Changing a nanobody against a polymerase beta domain protein, one variant at a time

The target is the polymerase beta domain protein region protein from a member of the unclassified Parcubacteria group, and the sequence shown may be one domain of it. The binder is a nanobody of 122 residues. Residues are numbered sequentially along each chain as shown, not by an antibody scheme.

Target sequence: MEGNMTIAQQLSLDRKMHEAIVIFKRLLRGALHGNLVEIKLFGSRAKGAARADSDFDFLILVKRVTPAVKDQVIDISTRILLDYSLDFTTIIHSEKEYREARKLPTVFSQLVERHSIII

Starting nanobody: EVQLQASGGGLVQAGGSLRLSCAASGSNAFFLSMAWYRQSPGKERELVAKSNFKGTIYADSVKGRFTISNDAAKNTVDLQMNSLKPEDTAVYYCNAAPLRAVGDDLEFEEVWGQGTQVTVSS

The predicted pose of the binder on its target:
């Protein structure tokens, strides 16, 4: 049973998580430039179920979704996993399509809007 | 700004139970963690329980007796305290680690609630 963290390790985890999210945002802004519209952070509680593998979930709104955007986002989340041992899962949407879909709210869109922060 | 309000303290006989609640208000924040601490007279404040997305830890002195949990309906983080002992007598404080966007910056600031007294009589 070596999965439990010490108290000291648990306390320092808050700062590690903060640092990783700051770096993730910076890398996305650098890679996507003016195509990046908004990043929303939400956690496992926004999904309403126990999760096995993802630490944080991000909704990334862009002006245009392309294969290059998807590749860049995957590369960045992979770097976070390697450098911080944190699993950042991403969902990429066109801002316009996301805003129009929000007029007909789903369970997912309502959970994201209630339990998230724009970063 | 985020404000925390702890409640649920009181006087109880040894062996009894209490449930503490910590409610957050004030602003839109994403909490990286929430925790309960306690401070007995003449001692330093000590961690009782802490929960984040990676898991939950408890002080050795309370393992098996206390449970930290979320109440989504009330938007609180609760501490269920069972099999209470006189040495659990303390002021209990809730603590949180909100993540907040301020302009282009992403800030992290620890927040403390007011204490709630728990007294366990023999």
């Amino acid at each position: 049973m070596e999965g439990n963290m010490t108290i000291a390790q648990q306390l320092s985890l808050d700062r590690k998580m903060h640092e990783a999210i700051v770096i993730f945002k910076r890398l996305l802004r650098g890679a996507l430039h003016g195509n990046l519209v908004e990043i929303k952070l939400f956690g496992s509680r926004a999904k309403g179920a126990a999760r096995a593998d993802s630490d944080f979930d991000f909704l990334i709104l862009v002006k245009r979704v392309t294969p290059a955007v998807k590749d860049q986002v995957i590369d960045i989340s992979t770097r976070i996993l390697l450098d911080y041992s944190l699993d950042f899962t991403t969902i990429i949407h066109s801002e316009k399509e996301y805003r129009e879909a929000r007029k007909l709210p789903t369970v997912f869109s309502q959970l994201v809007e209630r339990h998230s922060i724009i970063i | 700004e985020v404000q925390l309000q702890a409640s649920g303290g009181g006087l109880v006989q040894a062996g009894g139970s209490l449930r503490l609640s910590c409610a957050a208000s004030g602003s839109n924040a994403f909490f990286l963690s929430m925790a309960w601490y306690r401070q007995s007279p003449g001692k330093e404040r000590e961690l009782v329980a802490k929960s984040n997305f990676k898991g939950t830890i408890y002080a050795d002195s309370v393992k098996g007796r206390f449970t930290i949990s979320n109440d989504a309906a009330k938007n609180t983080v609760d501490l269920q305290m069972n099999s209470l002992k006189p040495e659990d007598t303390a002021v209990y404080y809730c603590n949180a680690a909100p993540l907040r966007a301020v302009g282009d910056d992403l800030e992290f600031e620890e927040v403390w609630g007011q204490g709630t007294q728990v007294t366990v009589s023999s």

Every structure here, and every verdict on binding drawn from it, was computed; nothing was measured.

The first variant carried four changes to the starting design: glycine in place of Phe53 and methionine in place of Ile57, both in CDR2, and alanine in place of Leu99 and tyrosine in place of Arg100, both in CDR3. In the starting design, Phe53 lay against the target's Gly43 and Phe56, Ile57 against its Ile7 and Gln10, and Leu99 against its His18 and Ile21, while Arg100 made only a slight contact with Ile117. Predicted affinity decreased sharply, and the starting design remained the incumbent. The model gave no reliable placement for the variant, so no new contacts can be described. Two of the changes removed large nonpolar side chains from the interface, which probably hurt, but the four were not separated.

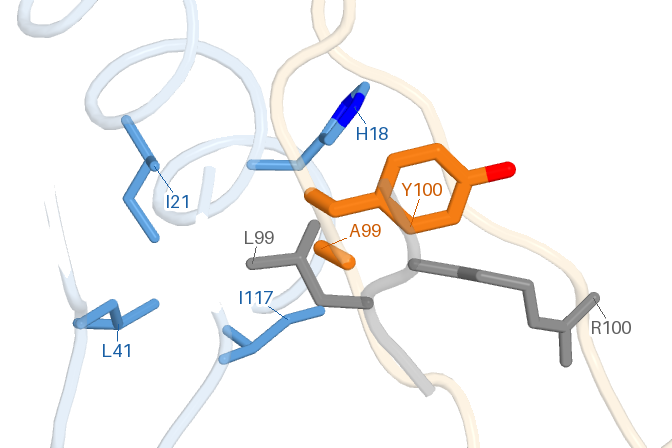
Leu99 to alanine and Arg100 to tyrosine, with target residues His18, Ile21, Leu41 and Ile117; the old side chain is gray, the new one orange and the target blue. The close-ups each come from a single predicted structure, whose polar contacts are dashed; the discussion ignores those that don't recur across predictions.

The next variant had lysine in place of Ser33, a CDR1 residue that hydrogen-bonded to the target's Asp14, on a helix. On charge alone, a lysine facing an aspartate looks attractive. The prediction went the other way: affinity decreased sharply, the pose could not be trusted, and the incumbent was kept. Size is the likelier explanation, since lysine is far longer than serine and may not fit where the small side chain sat.

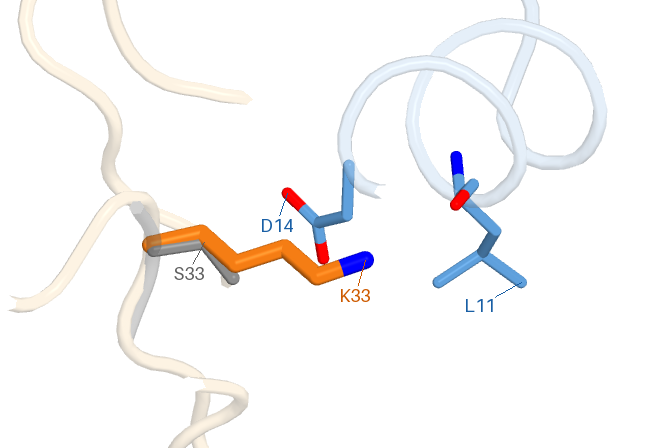
Ser33 to lysine, with target residues Leu11 and Asp14.

Alanine in place of Pro98 came next. This CDR3 residue had no steady contact with the target. Predicted affinity increased, and the variant became the new incumbent. Ala98 did not touch the target steadily either, and elsewhere Leu32 of the binder lost its contact with the target's His18. The contacts therefore do not explain the gain.

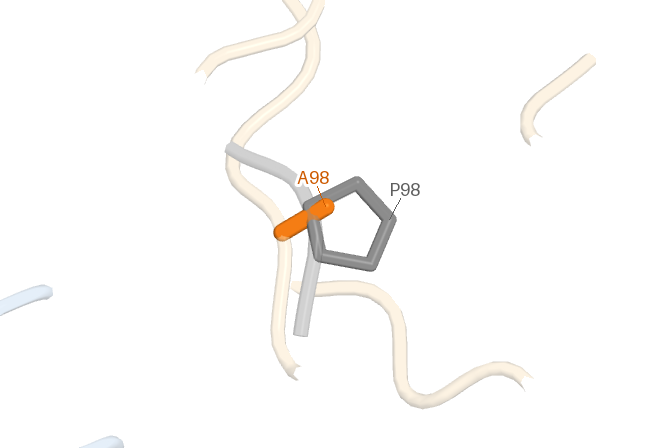
Pro98 to alanine, where no target residue is close enough to be drawn.

Four changes were then made together: tryptophan in place of Phe53, arginine in place of Gly55, serine in place of Ile57 and tyrosine in place of Phe108. In the incumbent, Phe53 sat against the target's Asp55 and Phe56, Gly55 lightly touched Gln10, and Ile57 rested on Ile7 and Gln10. Phe108, in CDR3, lay against Asp14, Arg15 and His18. The result was a sharp decrease in predicted affinity, with the incumbent unchanged. The binder was modelled in a different pose, with Trp53 against Leu82, Arg55 lightly touching Ile74, Ser57 without steady contact and Tyr108 against Ala31. Because the whole binder had moved, these contacts cannot show which change was responsible.

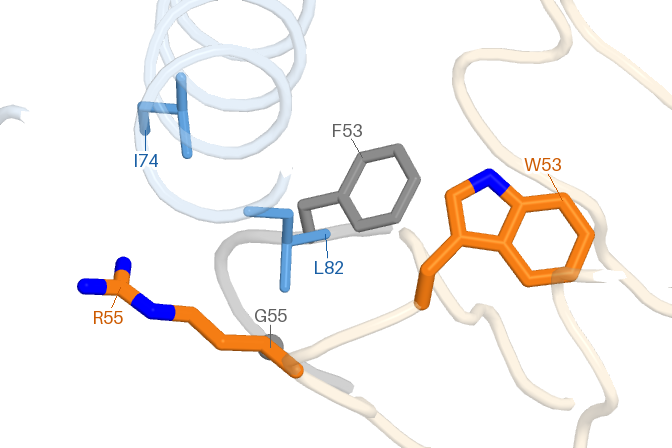
Phe53 to tryptophan and Gly55 to arginine, with target residues Ile74 and Leu82.

Glycine in place of Lys54 was tried alone. This CDR2 lysine lay along the target's Leu13 and Asp55, formed a salt bridge with Asp55, and used its side chain to hydrogen-bond to the backbone of Ser85. Predicted affinity decreased sharply, no dependable pose emerged, and the incumbent stayed. Glycine has no side chain with which to replace the charge or the contacts, which fits the loss.

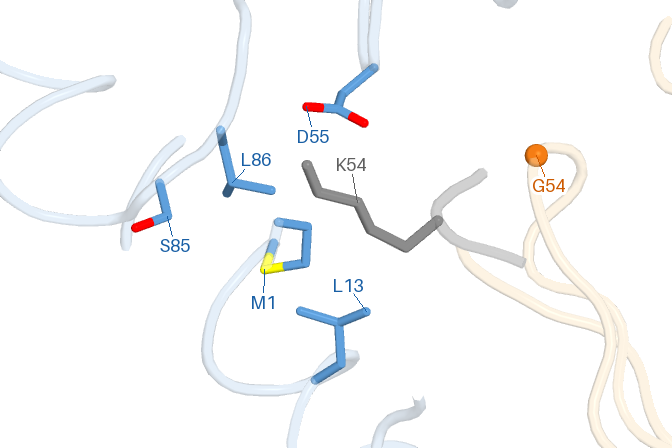
Lys54 to glycine, with target residues Met1, Leu13, Asp55, Ser85 and Leu86.

The same Lys54 change then appeared in a set of four, with glycine in place of Asn28, glycine in place of Phe53 and proline in place of Glu107. Asn28, in CDR1, and Glu107, in CDR3, made only slight contacts, with the target's Ile117 and His18 respectively. Phe53 and Lys54 had the contacts already described. Again predicted affinity decreased sharply, without a pose to rely on, and the incumbent held. Losing Lys54 had been costly by itself, so it may account for much of this result; the shares of the other three cannot be told apart.

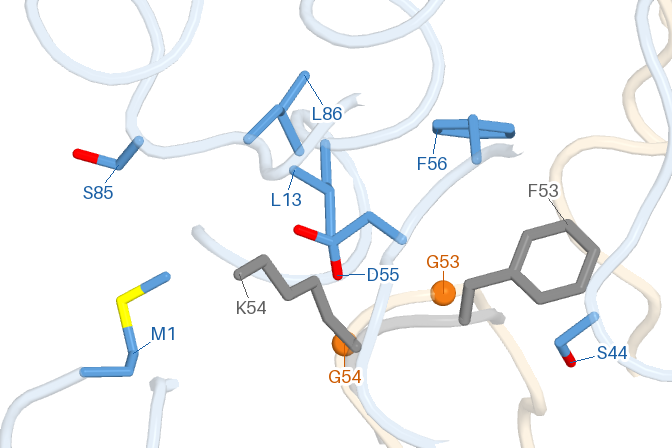
Lys54 and Phe53 both to glycine, with target residues Met1, Leu13, Ser44, Asp55, Phe56, Ser85 and Leu86.

Valine in place of Ile57 was a smaller step, from one branched nonpolar side chain to a slightly shorter one. Ile57 had rested on the target's Ile7 and Gln10. Predicted affinity increased, and this variant became the new incumbent. Val57 kept its contact with Gln10 but not the one with Ile7. A slightly smaller nonpolar group may fit better here, though the contact list itself shows only a loss.

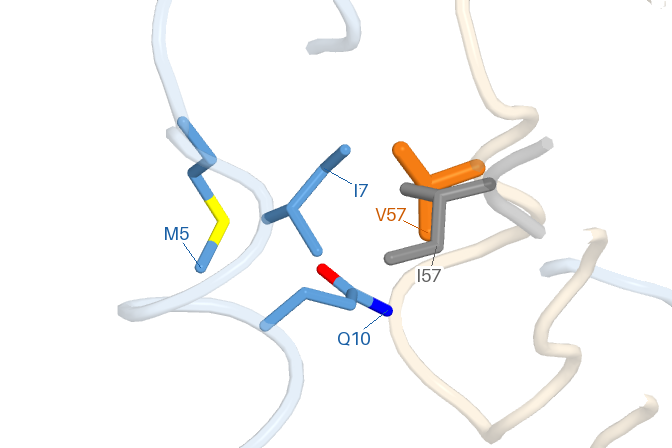
Ile57 to valine, with target residues Met5, Ile7 and Gln10.

Attention then turned to Gly55, at first with asparagine in its place. The glycine lightly touched the target's Met1 and Gln10. Predicted affinity decreased sharply, the model offered no credible pose, and the incumbent was retained. One possible reason is that any side chain is too much for this spot in the incumbent's loop.

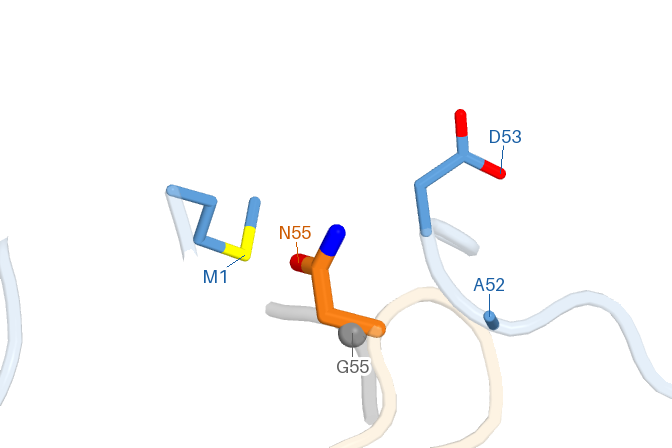
Gly55 to asparagine, with target residues Met1, Ala52 and Asp53.

Glutamine in place of Gly55, in the same surroundings, added a longer polar side chain. It too brought a sharp decrease in predicted affinity and no usable pose, so the incumbent did not change. The result is consistent with the same crowding.

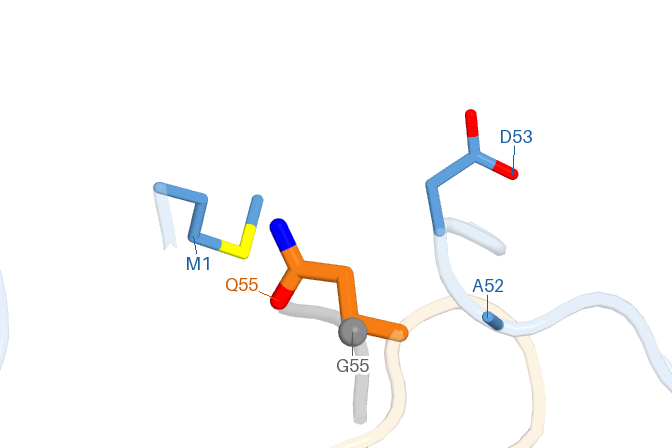
Gly55 to glutamine, with target residues Met1, Ala52 and Asp53.

Valine in place of Gly55 tested a nonpolar side chain at the position. Predicted affinity decreased sharply once more, with the placement unresolved and the incumbent kept. Since polar and nonpolar replacements fared alike, added bulk is a better guess than polarity.

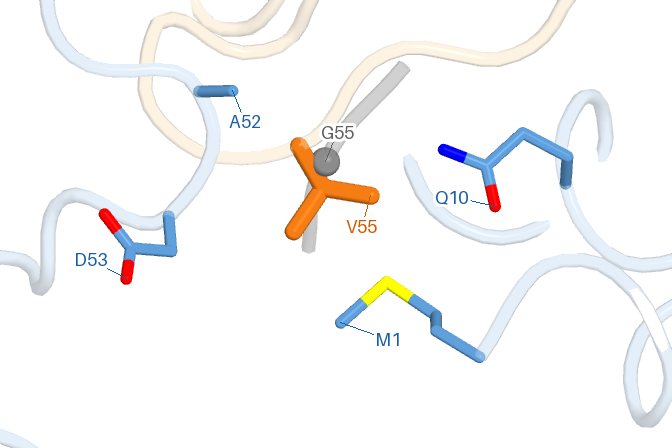
Gly55 to valine, with target residues Met1, Gln10, Ala52 and Asp53.

The next variant had tyrosine in place of Phe53, which in the incumbent lay against the target's Met17, Asp55 and Phe56. Predicted affinity was essentially unchanged, and the incumbent was not replaced. Tyr53 kept Asp55 and Phe56 but lost Met17, while the binder's Leu47 and Lys50 each gained contact with Gln10. Tyrosine is still aromatic and close to phenylalanine in size, which may be why so little changed.

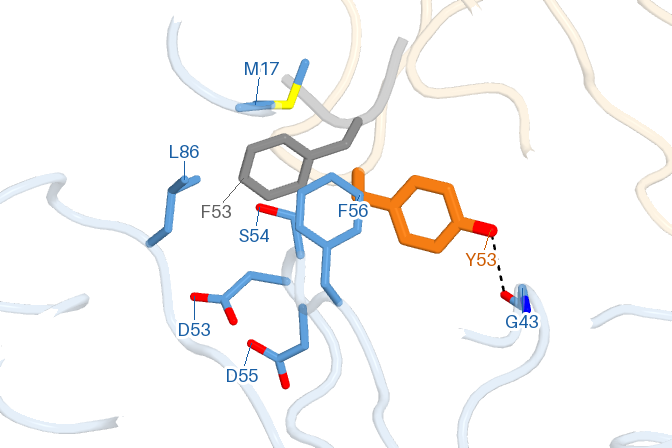
Phe53 to tyrosine, with target residues Met17, Gly43, Asp53, Ser54, Asp55, Phe56 and Leu86.

Phenylalanine in place of Leu106 altered the middle of the CDR3 contact. Leu106 sat against the target's Ile21, Val22 and Ile119, while its backbone hydrogen-bonded to His18. Predicted affinity decreased sharply, no firm pose was found, and the incumbent stood. Both side chains are nonpolar, so the larger, flat ring was probably a poor fit among those residues.

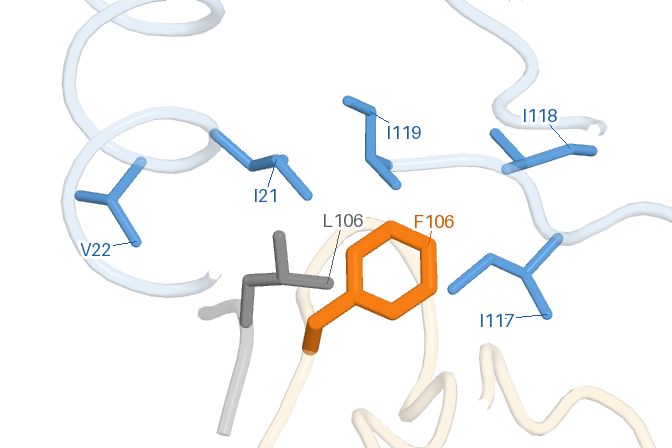
Leu106 to phenylalanine, with target residues Ile21, Val22, Ile117, Ile118 and Ile119.

Another set of four followed: arginine in place of Phe53, glycine in place of Lys54, glutamine in place of Gly55 and isoleucine in place of Glu107. Phe53 still lay against Met17, Asp55 and Phe56 of the target. Lys54 touched Leu13 and hydrogen-bonded to the backbone of Ser85, Gly55 lightly touched Met1 and Gln10, and Glu107 grazed His18. Predicted affinity increased, and the variant became the new incumbent. Arg53 kept Met17 and Phe56 and used its side chain to hydrogen-bond to the backbone of Asp55. Gly54 only skimmed Ala50 and Ala52, Gln55 gained a hydrogen bond and close contact with Glu2, and Ile107 still grazed His18. Glycine at 54 and glutamine at 55 had each failed alone, so their effect appears to depend on their neighbors; perhaps the small Gly54 makes room for Gln55.

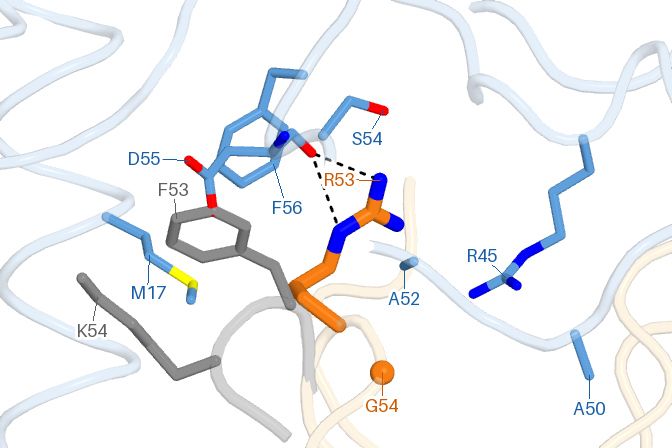
Phe53 to arginine and Lys54 to glycine, with target residues Met17, Arg45, Ala50, Ala52, Ser54, Asp55 and Phe56.

From this incumbent, four changes were combined: glutamate in place of Gly54, alanine in place of Leu99, asparagine in place of Asp104 and valine in place of Ile107. Gly54 and Ile107 made only the slight contacts just described, and Leu99 lay against the target's His18. Asp104, in CDR3, formed salt bridges with Lys25 and Arg29, and its backbone hydrogen-bonded to Lys25. Predicted affinity decreased sharply, no pose could be trusted, and the incumbent remained. Asparagine is neutral and cannot form those salt bridges, a plausible contribution, but the set does not isolate it.

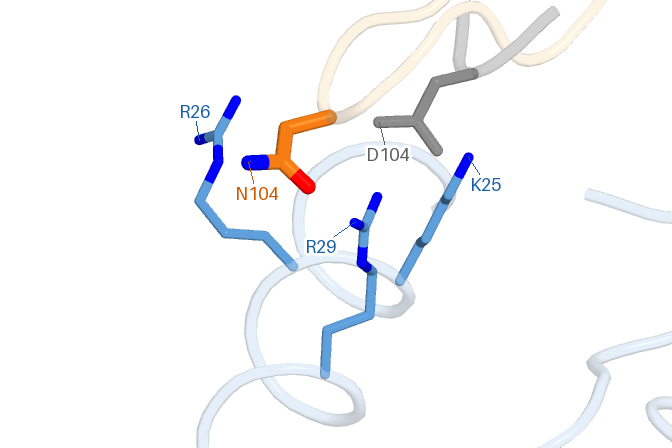
Asp104 to asparagine, with target residues Lys25, Arg26 and Arg29.

Histidine in place of Ala101 changed a CDR3 residue that lightly touched the target's Ile118. Predicted affinity decreased sharply, again without a reliable pose, and the incumbent was kept. A bulkier, more polar ring probably suits this nonpolar neighborhood less well than a small alanine.

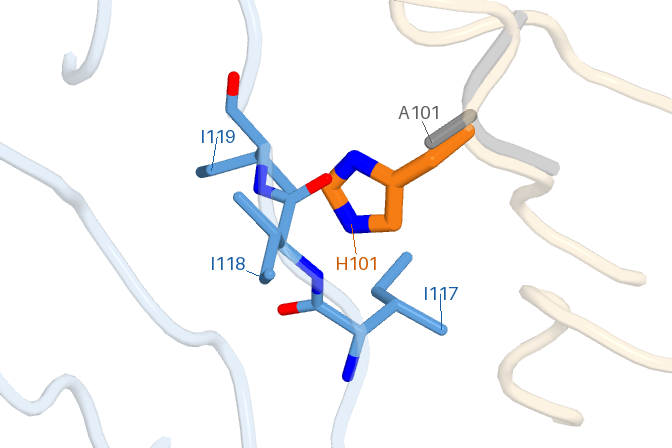
Ala101 to histidine, with target residues Ile117, Ile118 and Ile119.

The best design overall was therefore the variant with Arg53, Gly54, Gln55 and Ile107, which also carried Val57 and Ala98 from earlier. Its predicted affinity was much higher than that of the starting design, although its modelled interface earned only moderate confidence.

Final nanobody: EVQLQASGGGLVQAGGSLRLSCAASGSNAFFLSMAWYRQSPGKERELVAKSNRGQTVYADSVKGRFTISNDAAKNTVDLQMNSLKPEDTAVYYCNAAALRAVGDDLIFEEVWGQGTQVTVSS

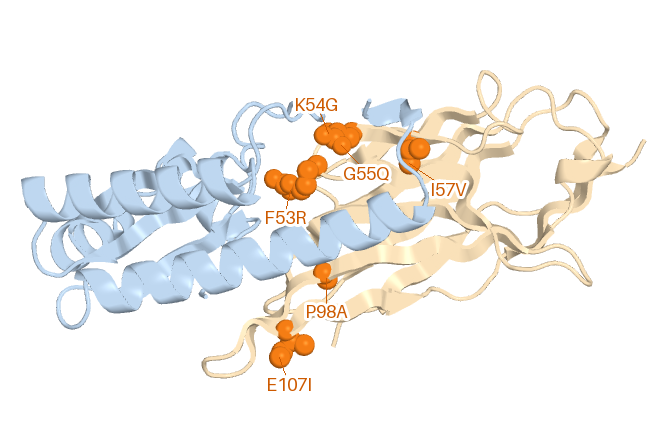
The whole final complex, with the target pale blue, the nanobody pale orange and the side chains that differ from the start shown as orange spheres.

What the predictions favor for this target is a binder that joins a nonpolar CDR3 contact to well-placed charges. At 106, leucine suits the patch formed by Ile21, Val22 and Ile119, and phenylalanine does not. Leu99 and Phe108 touch His18, and Phe108 also reaches Asp14 and Arg15; both are sensible to keep, though they were changed only within failing sets. An acidic residue at 104 matches Lys25 and Arg29, with the same caution. Position 101 favors a small side chain over histidine.

Near Asp14, a small hydrogen-bonding serine at 33 is preferred to a long lysine, while Lys50, never changed, supplies a salt bridge to the same aspartate. At 57, a modest nonpolar side chain such as valine did best; methionine and serine appeared only in failing sets.

Positions 53 to 55 are best designed together. An aromatic residue at 53 works with Lys54 and Gly55, whereas Arg53, Gly54 and Gln55 worked as a group, with Ile107 alongside. Avoid removing Lys54 alone or adding a side chain at Gly55 alone. Alanine at 98 was also favored, for reasons the contacts do not reveal.